Design review of a minibinder against a Streptomyces DUF6881 domain-containing protein

Target sequence: MTNFAPADSRDRRYWKVSWHHRFVEEPITLYSELGEDGCEVRRVEEFRDGTAGWADGRGHSARTFLAEVPFGDLAEVAAQEEFTPFLIGRREFEAVWERARRGAPRVG

Starting minibinder: MENLSLDERYQIKKKQAIEIKEKYENGGLSKEEFFKALIPVESEALEKEIYLELRLMKFVREKVFDDEEDYEEYKKRLREVIKKKRQ

Backbone model:
Amino acid sequence: MTNFAPADSRDRRYWKVSWHHRFVEEPITLYSELGEDGCEVRRVEEFRDGTAGWADGRGHSARTFLAEVPFGDLAEVAAQEEFTPFLIGRREFEAVWERARRGAPRVG
Amino acid sequence: MENLSLDERYQIKKKQAIEIKEKYENGGLSKEEFFKALIPVESEALEKEIYLELRLMKFVREKVFDDEEDYEEYKKRLREVIKKKRQ
């Protein structure tokens, strides 16, 4: 029996948000794992050059951090032209998470 | 402000944060005054859109604060202000 992942006993939502912009230093895809109250519990940011950043409650890679406040409704993001949001499943998120964790070192 | 893009709104908030940081570094603000001036810059960004605040939060953390302990103290106060606004 394990007590390591209380989140395994809860429904989670997974967002994939494409951000359409020309900036060099900002991500072009943001993935979020959200708890039932909208609090972000894991994040992956993918950049135009193919690199990625990650964050969770225990640490983060360079320049990627968890949101400090709960997320709102996906419809609010979808209403903005520069964003194209999708709901995705846990399997897709986990694959992206594992890839980011292998590719980006912890810095904090 | 009503017709500004997310990036234009971000640049306005970024400039405000830089001006406050410069006043603090030049001795024109105490640490308490610095926190009090900076809080509305971030909390107002959040009222507009989550990703505007996330861009601004990254800038503030990385470029406005030099001391992680000061940033953590500031962040604690910011969270309290945001909770109050959302009630």

The target's site combines strand residues such as V17, W19, L30 and F83, the helical V77, and loops bearing F23, E26 and R63 through F71. The binder lays its third helix across this surface, with flanking contacts from helices 1, 2 and 4. All structures and outcomes here are model predictions, not experimental results. Substitutions are always in the binder, and the working design is the best one so far.

Trial 1. E49A shortens a loop residue resting against target Q80, and K84E reverses a helix 4 charge with no steady target contact. Together they make the binder bind much better in the model, and this becomes the working design. A49 only grazes Q80, while binder Y51 gains target F71. A smaller side chain may let helix 3 settle, though neither substitution is isolated.

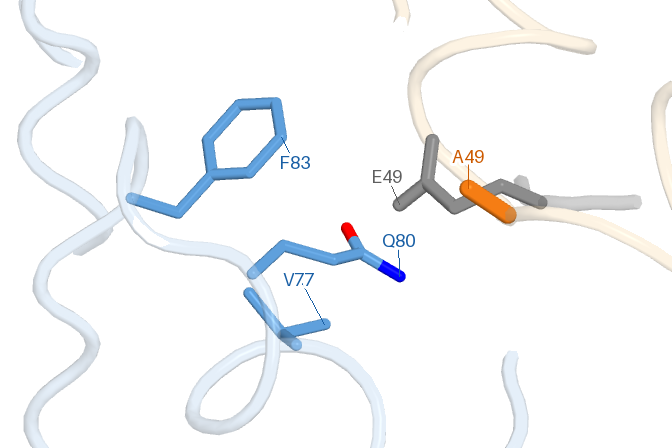
E49A beside target V77, Q80 and F83, with the old side chain gray, the new one orange and target residues blue. The close-ups each come from a single predicted structure, whose polar contacts are dashed; the text goes by what most predictions agree on, which may be fewer bonds.

Trial 2. L6E replaces a leucine touching target Q80 and E82, and K58A removes a lysine that pairs with target E26 and lies against F65. Predicted binding worsens sharply, and the model cannot place the binder reliably. An acid beside target E82 and the loss of a salt bridge are both plausible causes.

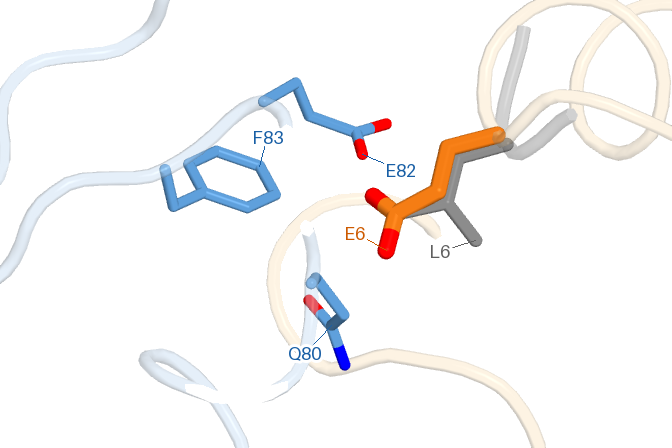
L6E, overlaid on the earlier pose, with target Q80, E82 and F83.

Trial 3. I18E changes a helix 1 residue away from the interface, and K75A removes a helix 4 salt bridge to target E68. The pair appears beneficial to predicted binding and joins the working design. A75 still touches E68, and binder K58 gains a salt bridge to target E45. The lysine at 75 may be redundant, since binder R61 and R79 can also pair with E68.

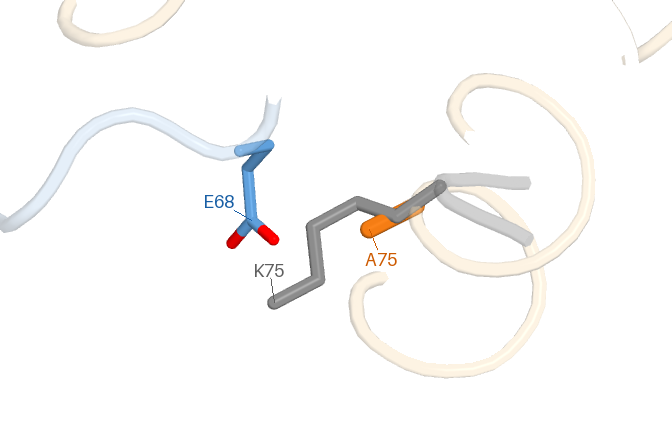
K75A beside target E68.

Trial 4. L54H alters a helix 3 leucine lying against target A67 and F71, while R61E reverses an arginine that touches target F65 and pairs with E68. For this variant, the interface is predicted to bind far worse, with no dependable pose. Either a polar ring in a hydrophobic contact or an acid facing E68 could be responsible.

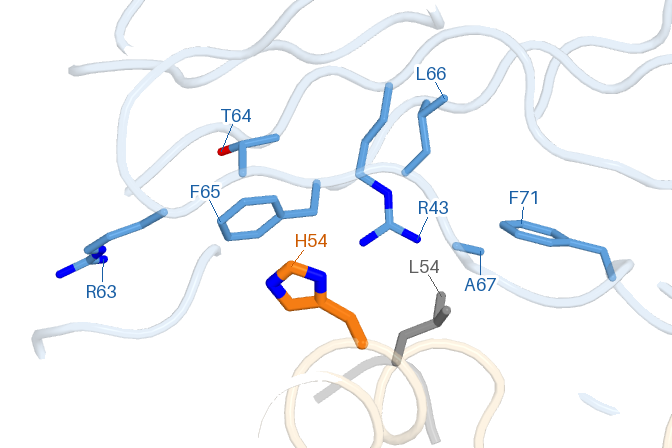
L54H among target R43, F65, A67 and F71.

Trial 5. L6Y enlarges a leucine that now touches target F83 and hydrogen-bonds through its backbone to E82. R61K shortens the arginine at target F65 and E68. The two make predicted binding worse. Y6 reaches target W19 but loses the hydrogen bond, and K61 keeps F65 but not the salt bridge. The added aromatic contact may not repay those losses.

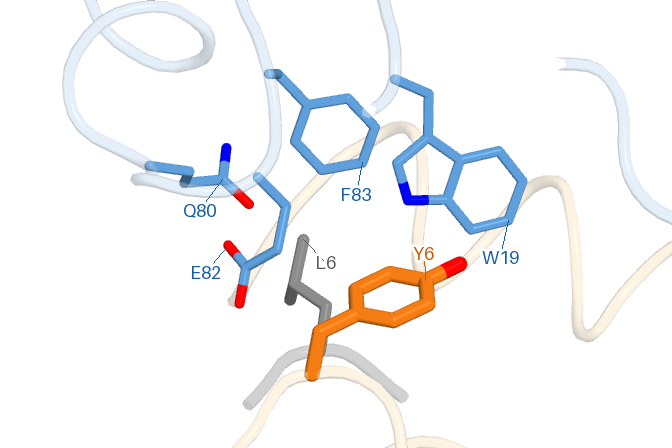
L6Y with target W19, Q80, E82 and F83.

Trial 6. R55K changes an arginine that lies against target W19 and F23 and pairs with E26. E62Q neutralizes the partner of target R63. Computed binding falls steeply. K55 retains only its salt bridge, and Q62 only its contact with target F65. Arginine's flat guanidinium group probably suits the aromatic rings better than lysine's amine, although the lost R63 pairing could matter as much.

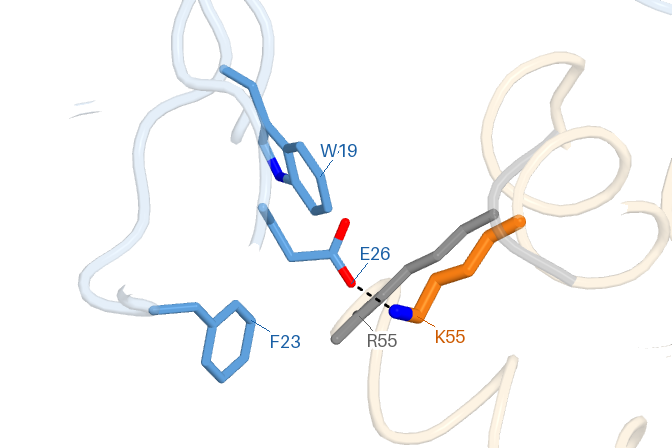
R55K with target W19, F23 and E26.

Trial 7. L6N, alone, puts a small amide in place of the leucine at target E82 and F83. It appears highly detrimental to predicted binding. N6 hydrogen-bonds to target Q80 and E82, but the pose shifts: binder D7 leaves target F23, and binder Y51 leaves target V17 and L30. Leucine may help seat the binder in a way that these hydrogen bonds cannot.

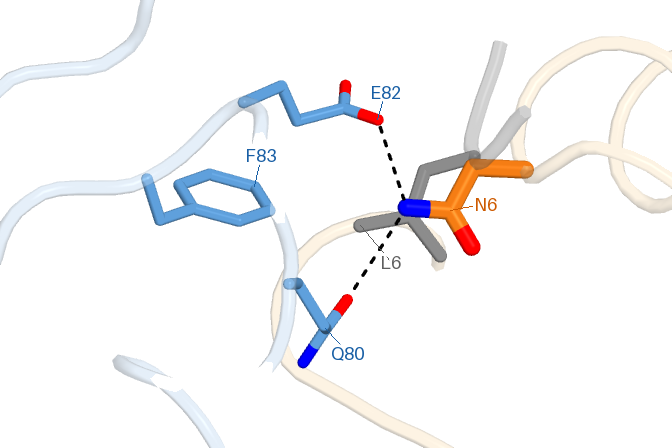
L6N with target Q80, E82 and F83.

Trial 8. M57I replaces a helix 3 methionine resting on target A67 and E68. This variant is predicted to bind far worse. I57 makes no steady contact, and binder L54 loses target A67 and F71. A shorter, beta-branched side chain probably cannot follow the loop as flexible methionine does.

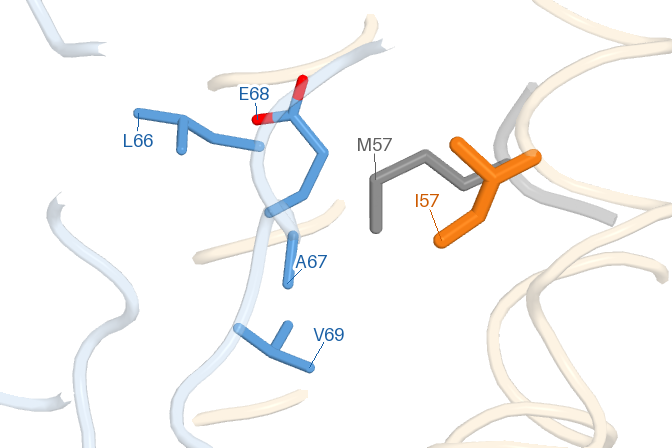
M57I beside target L66, A67, E68 and V69.

Trial 9. S43T adds a methyl group to a helix 2 serine with no steady target contact. It makes the binder bind better in the model and enters the working design. T43 also stays clear of the target. Binder Y51 regains target F71, lost in trial 3, and binder K58 switches from target E45 to E26. The effect seems indirect, and the contacts do not settle its cause.

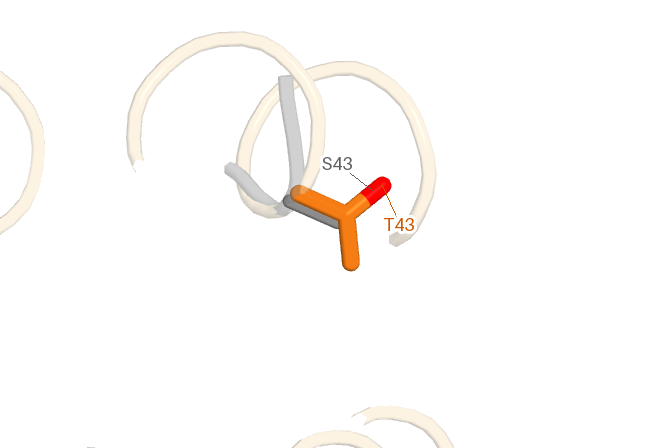
S43T, with no target residue close enough to draw.

Trial 10. E62M replaces the glutamate that pairs with target R63 and touches F65. Y71F removes the helix 4 hydroxyl that hydrogen-bonds to target E68. Predicted binding worsens greatly. Neither new residue holds a contact, the pose moves, and binder L46 leaves target V69. These charged target residues likely need polar partners, though the two losses cannot be separated.

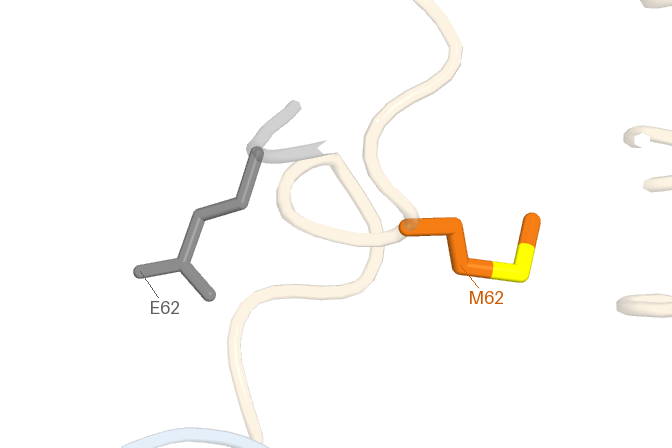
E62M, with the old binder laid onto the new pose and no target residue close enough to draw.

Trial 11. L46I reshapes a helix 2 contact with target V69, and A49W puts a large ring where alanine grazes target Q80. The combination appears very harmful to predicted binding. I46 keeps V69 and W49 presses against Q80, but binder Y71 and A75 lose their packing against target E68. Bulk at 49 or branching at 46 may disturb how the helices sit.

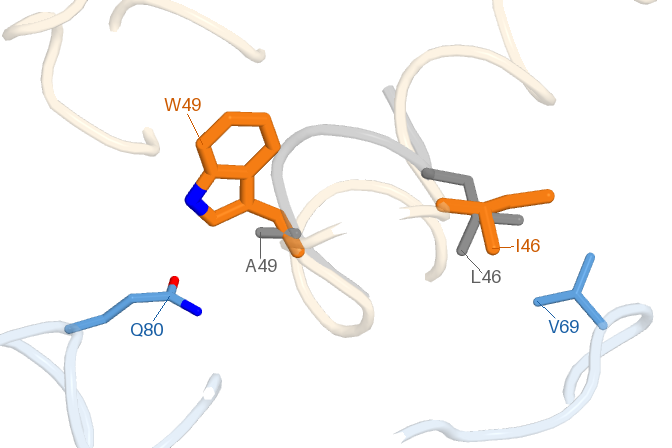
L46I and A49W with target V69 and Q80.

Trial 12. K58R changes the lysine that pairs with target E26, touches F65 and sits near the like-charged R63. The variant is predicted to bind about the same, so the working design keeps lysine. R58 pairs with both target E26 and E45 and hydrogen-bonds to the backbone of R63. Repulsion from that arginine's side chain may offset the gains.

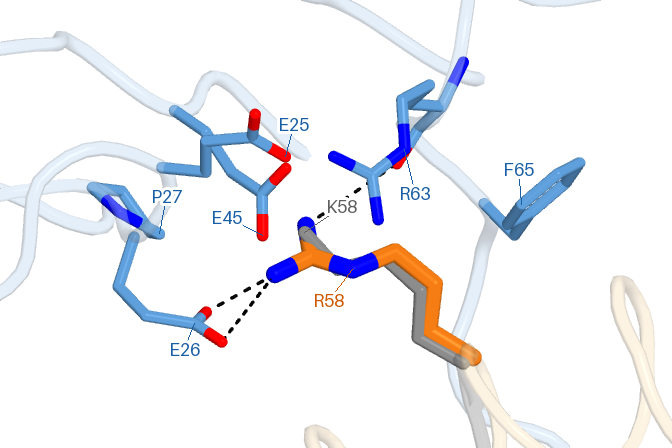
K58R among target E26, E45, R63 and F65.

Trial 13. Y51N shrinks the helix 3 tyrosine that touches target V17, L30, F71, V77 and F83. It makes predicted binding much worse. N51 reaches only F83, which suggests that this hydrophobic pocket needs a large side chain to fill it.

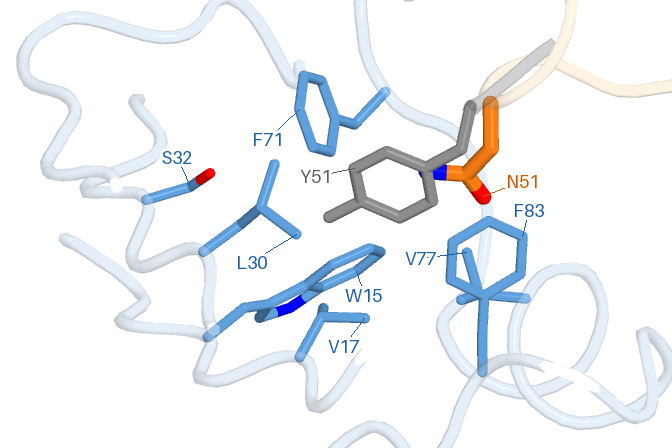
Y51N among target V17, L30, F71, V77 and F83.

Trial 14. A75R puts a positive charge where alanine touches target E68, while R79A removes the neighboring salt bridge to that glutamate. Modelled binding worsens. Binder R75 and R61 both pair with E68, but A79 makes no steady contact and binder Y71 loses its packing there. The position of the charge may matter more than the number of salt bridges.

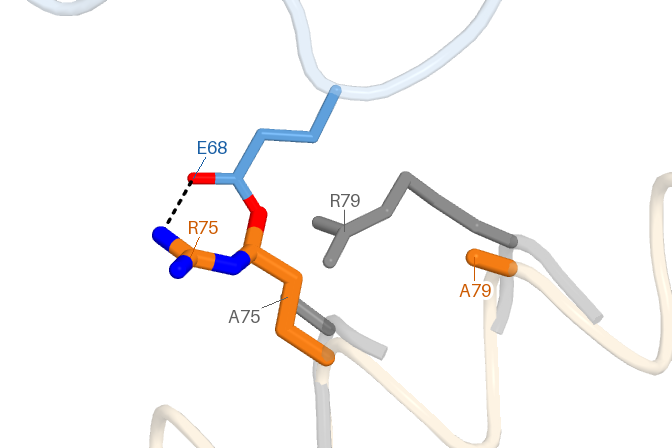
A75R and R79A beside target E68.

Trial 15. L6Y and D7Y place two aromatic rings on helix 1, where leucine touches target Q80 and E82 and aspartate touches target F23. The pair appears strongly detrimental to predicted binding. Y6 adds target W19 and F83, and Y7 keeps F23, but binder R55 loses F23 and binder K58 loses its salt bridge to target E26. The rings may crowd helix 3's contacts.

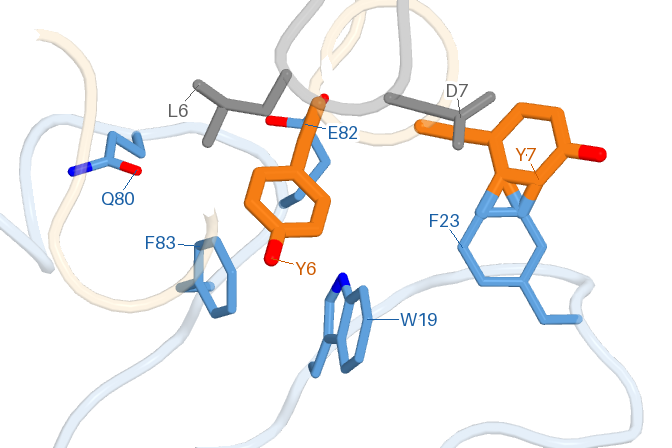
L6Y and D7Y with target W19, F23, Q80, E82 and F83.

Trial 16. R55Y replaces the arginine at target W19, F23 and E26. This interface is predicted to bind far worse. Y55 keeps W19, reaches target P27 and L30, and hydrogen-bonds to target R43 and E45, but gives up F23 and E26. With trial 6, this suggests that the position needs aromatic packing and positive charge together.

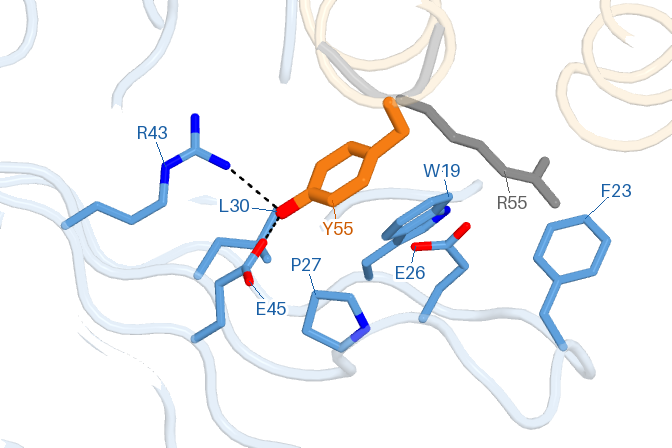
R55Y among target W19, F23, E26, L30, R43 and E45.

The best design is the one from trial 9, carrying I18E, S43T, E49A, K75A and K84E. It is predicted to bind far better than the start, with a confidently modelled interface.

Final minibinder: MENLSLDERYQIKKKQAEEIKEKYENGGLSKEEFFKALIPVETEALEKAIYLELRLMKFVREKVFDDEEDYEEYAKRLREVIKEKRQ

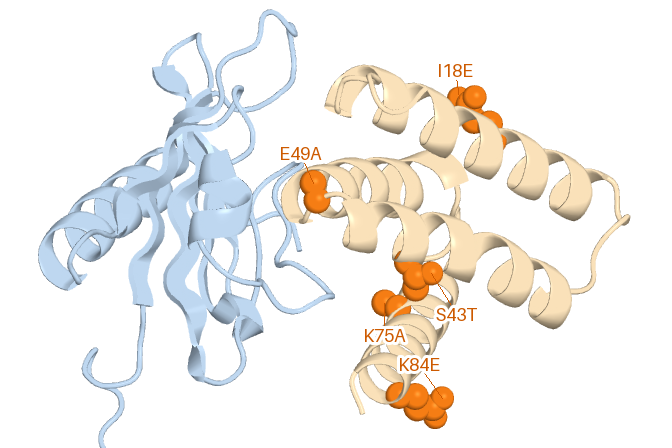
The final complex, with the target pale blue, the binder pale orange and side chains that differ from the start as orange spheres.

The predictions favor an interface carried by helix 3. Binder position 51 wants a large aromatic residue for the pocket around target V17, L30 and F83, and 55 wants arginine for target W19, F23 and E26. Methionine suits 57, along the target's E68 loop, while 58 accepts lysine or arginine near target E26. On helix 1, leucine is favored at 6.

Evidence from paired substitutions is less certain. It supports leucine at 54 against target A67 and F71, glutamate at 62 opposite target R63, and binder R61, Y71 and R79 around target E68, with alanine at 49 and 75. The predictions argue against polar replacements for the hydrophobic anchors, branching at 57, extra bulk at 6, 7 or 49, and new acids facing the target's glutamates. More contacts do not reliably improve predicted binding here, and the gains come from substitutions at or beyond the rim that leave the central side chains in place.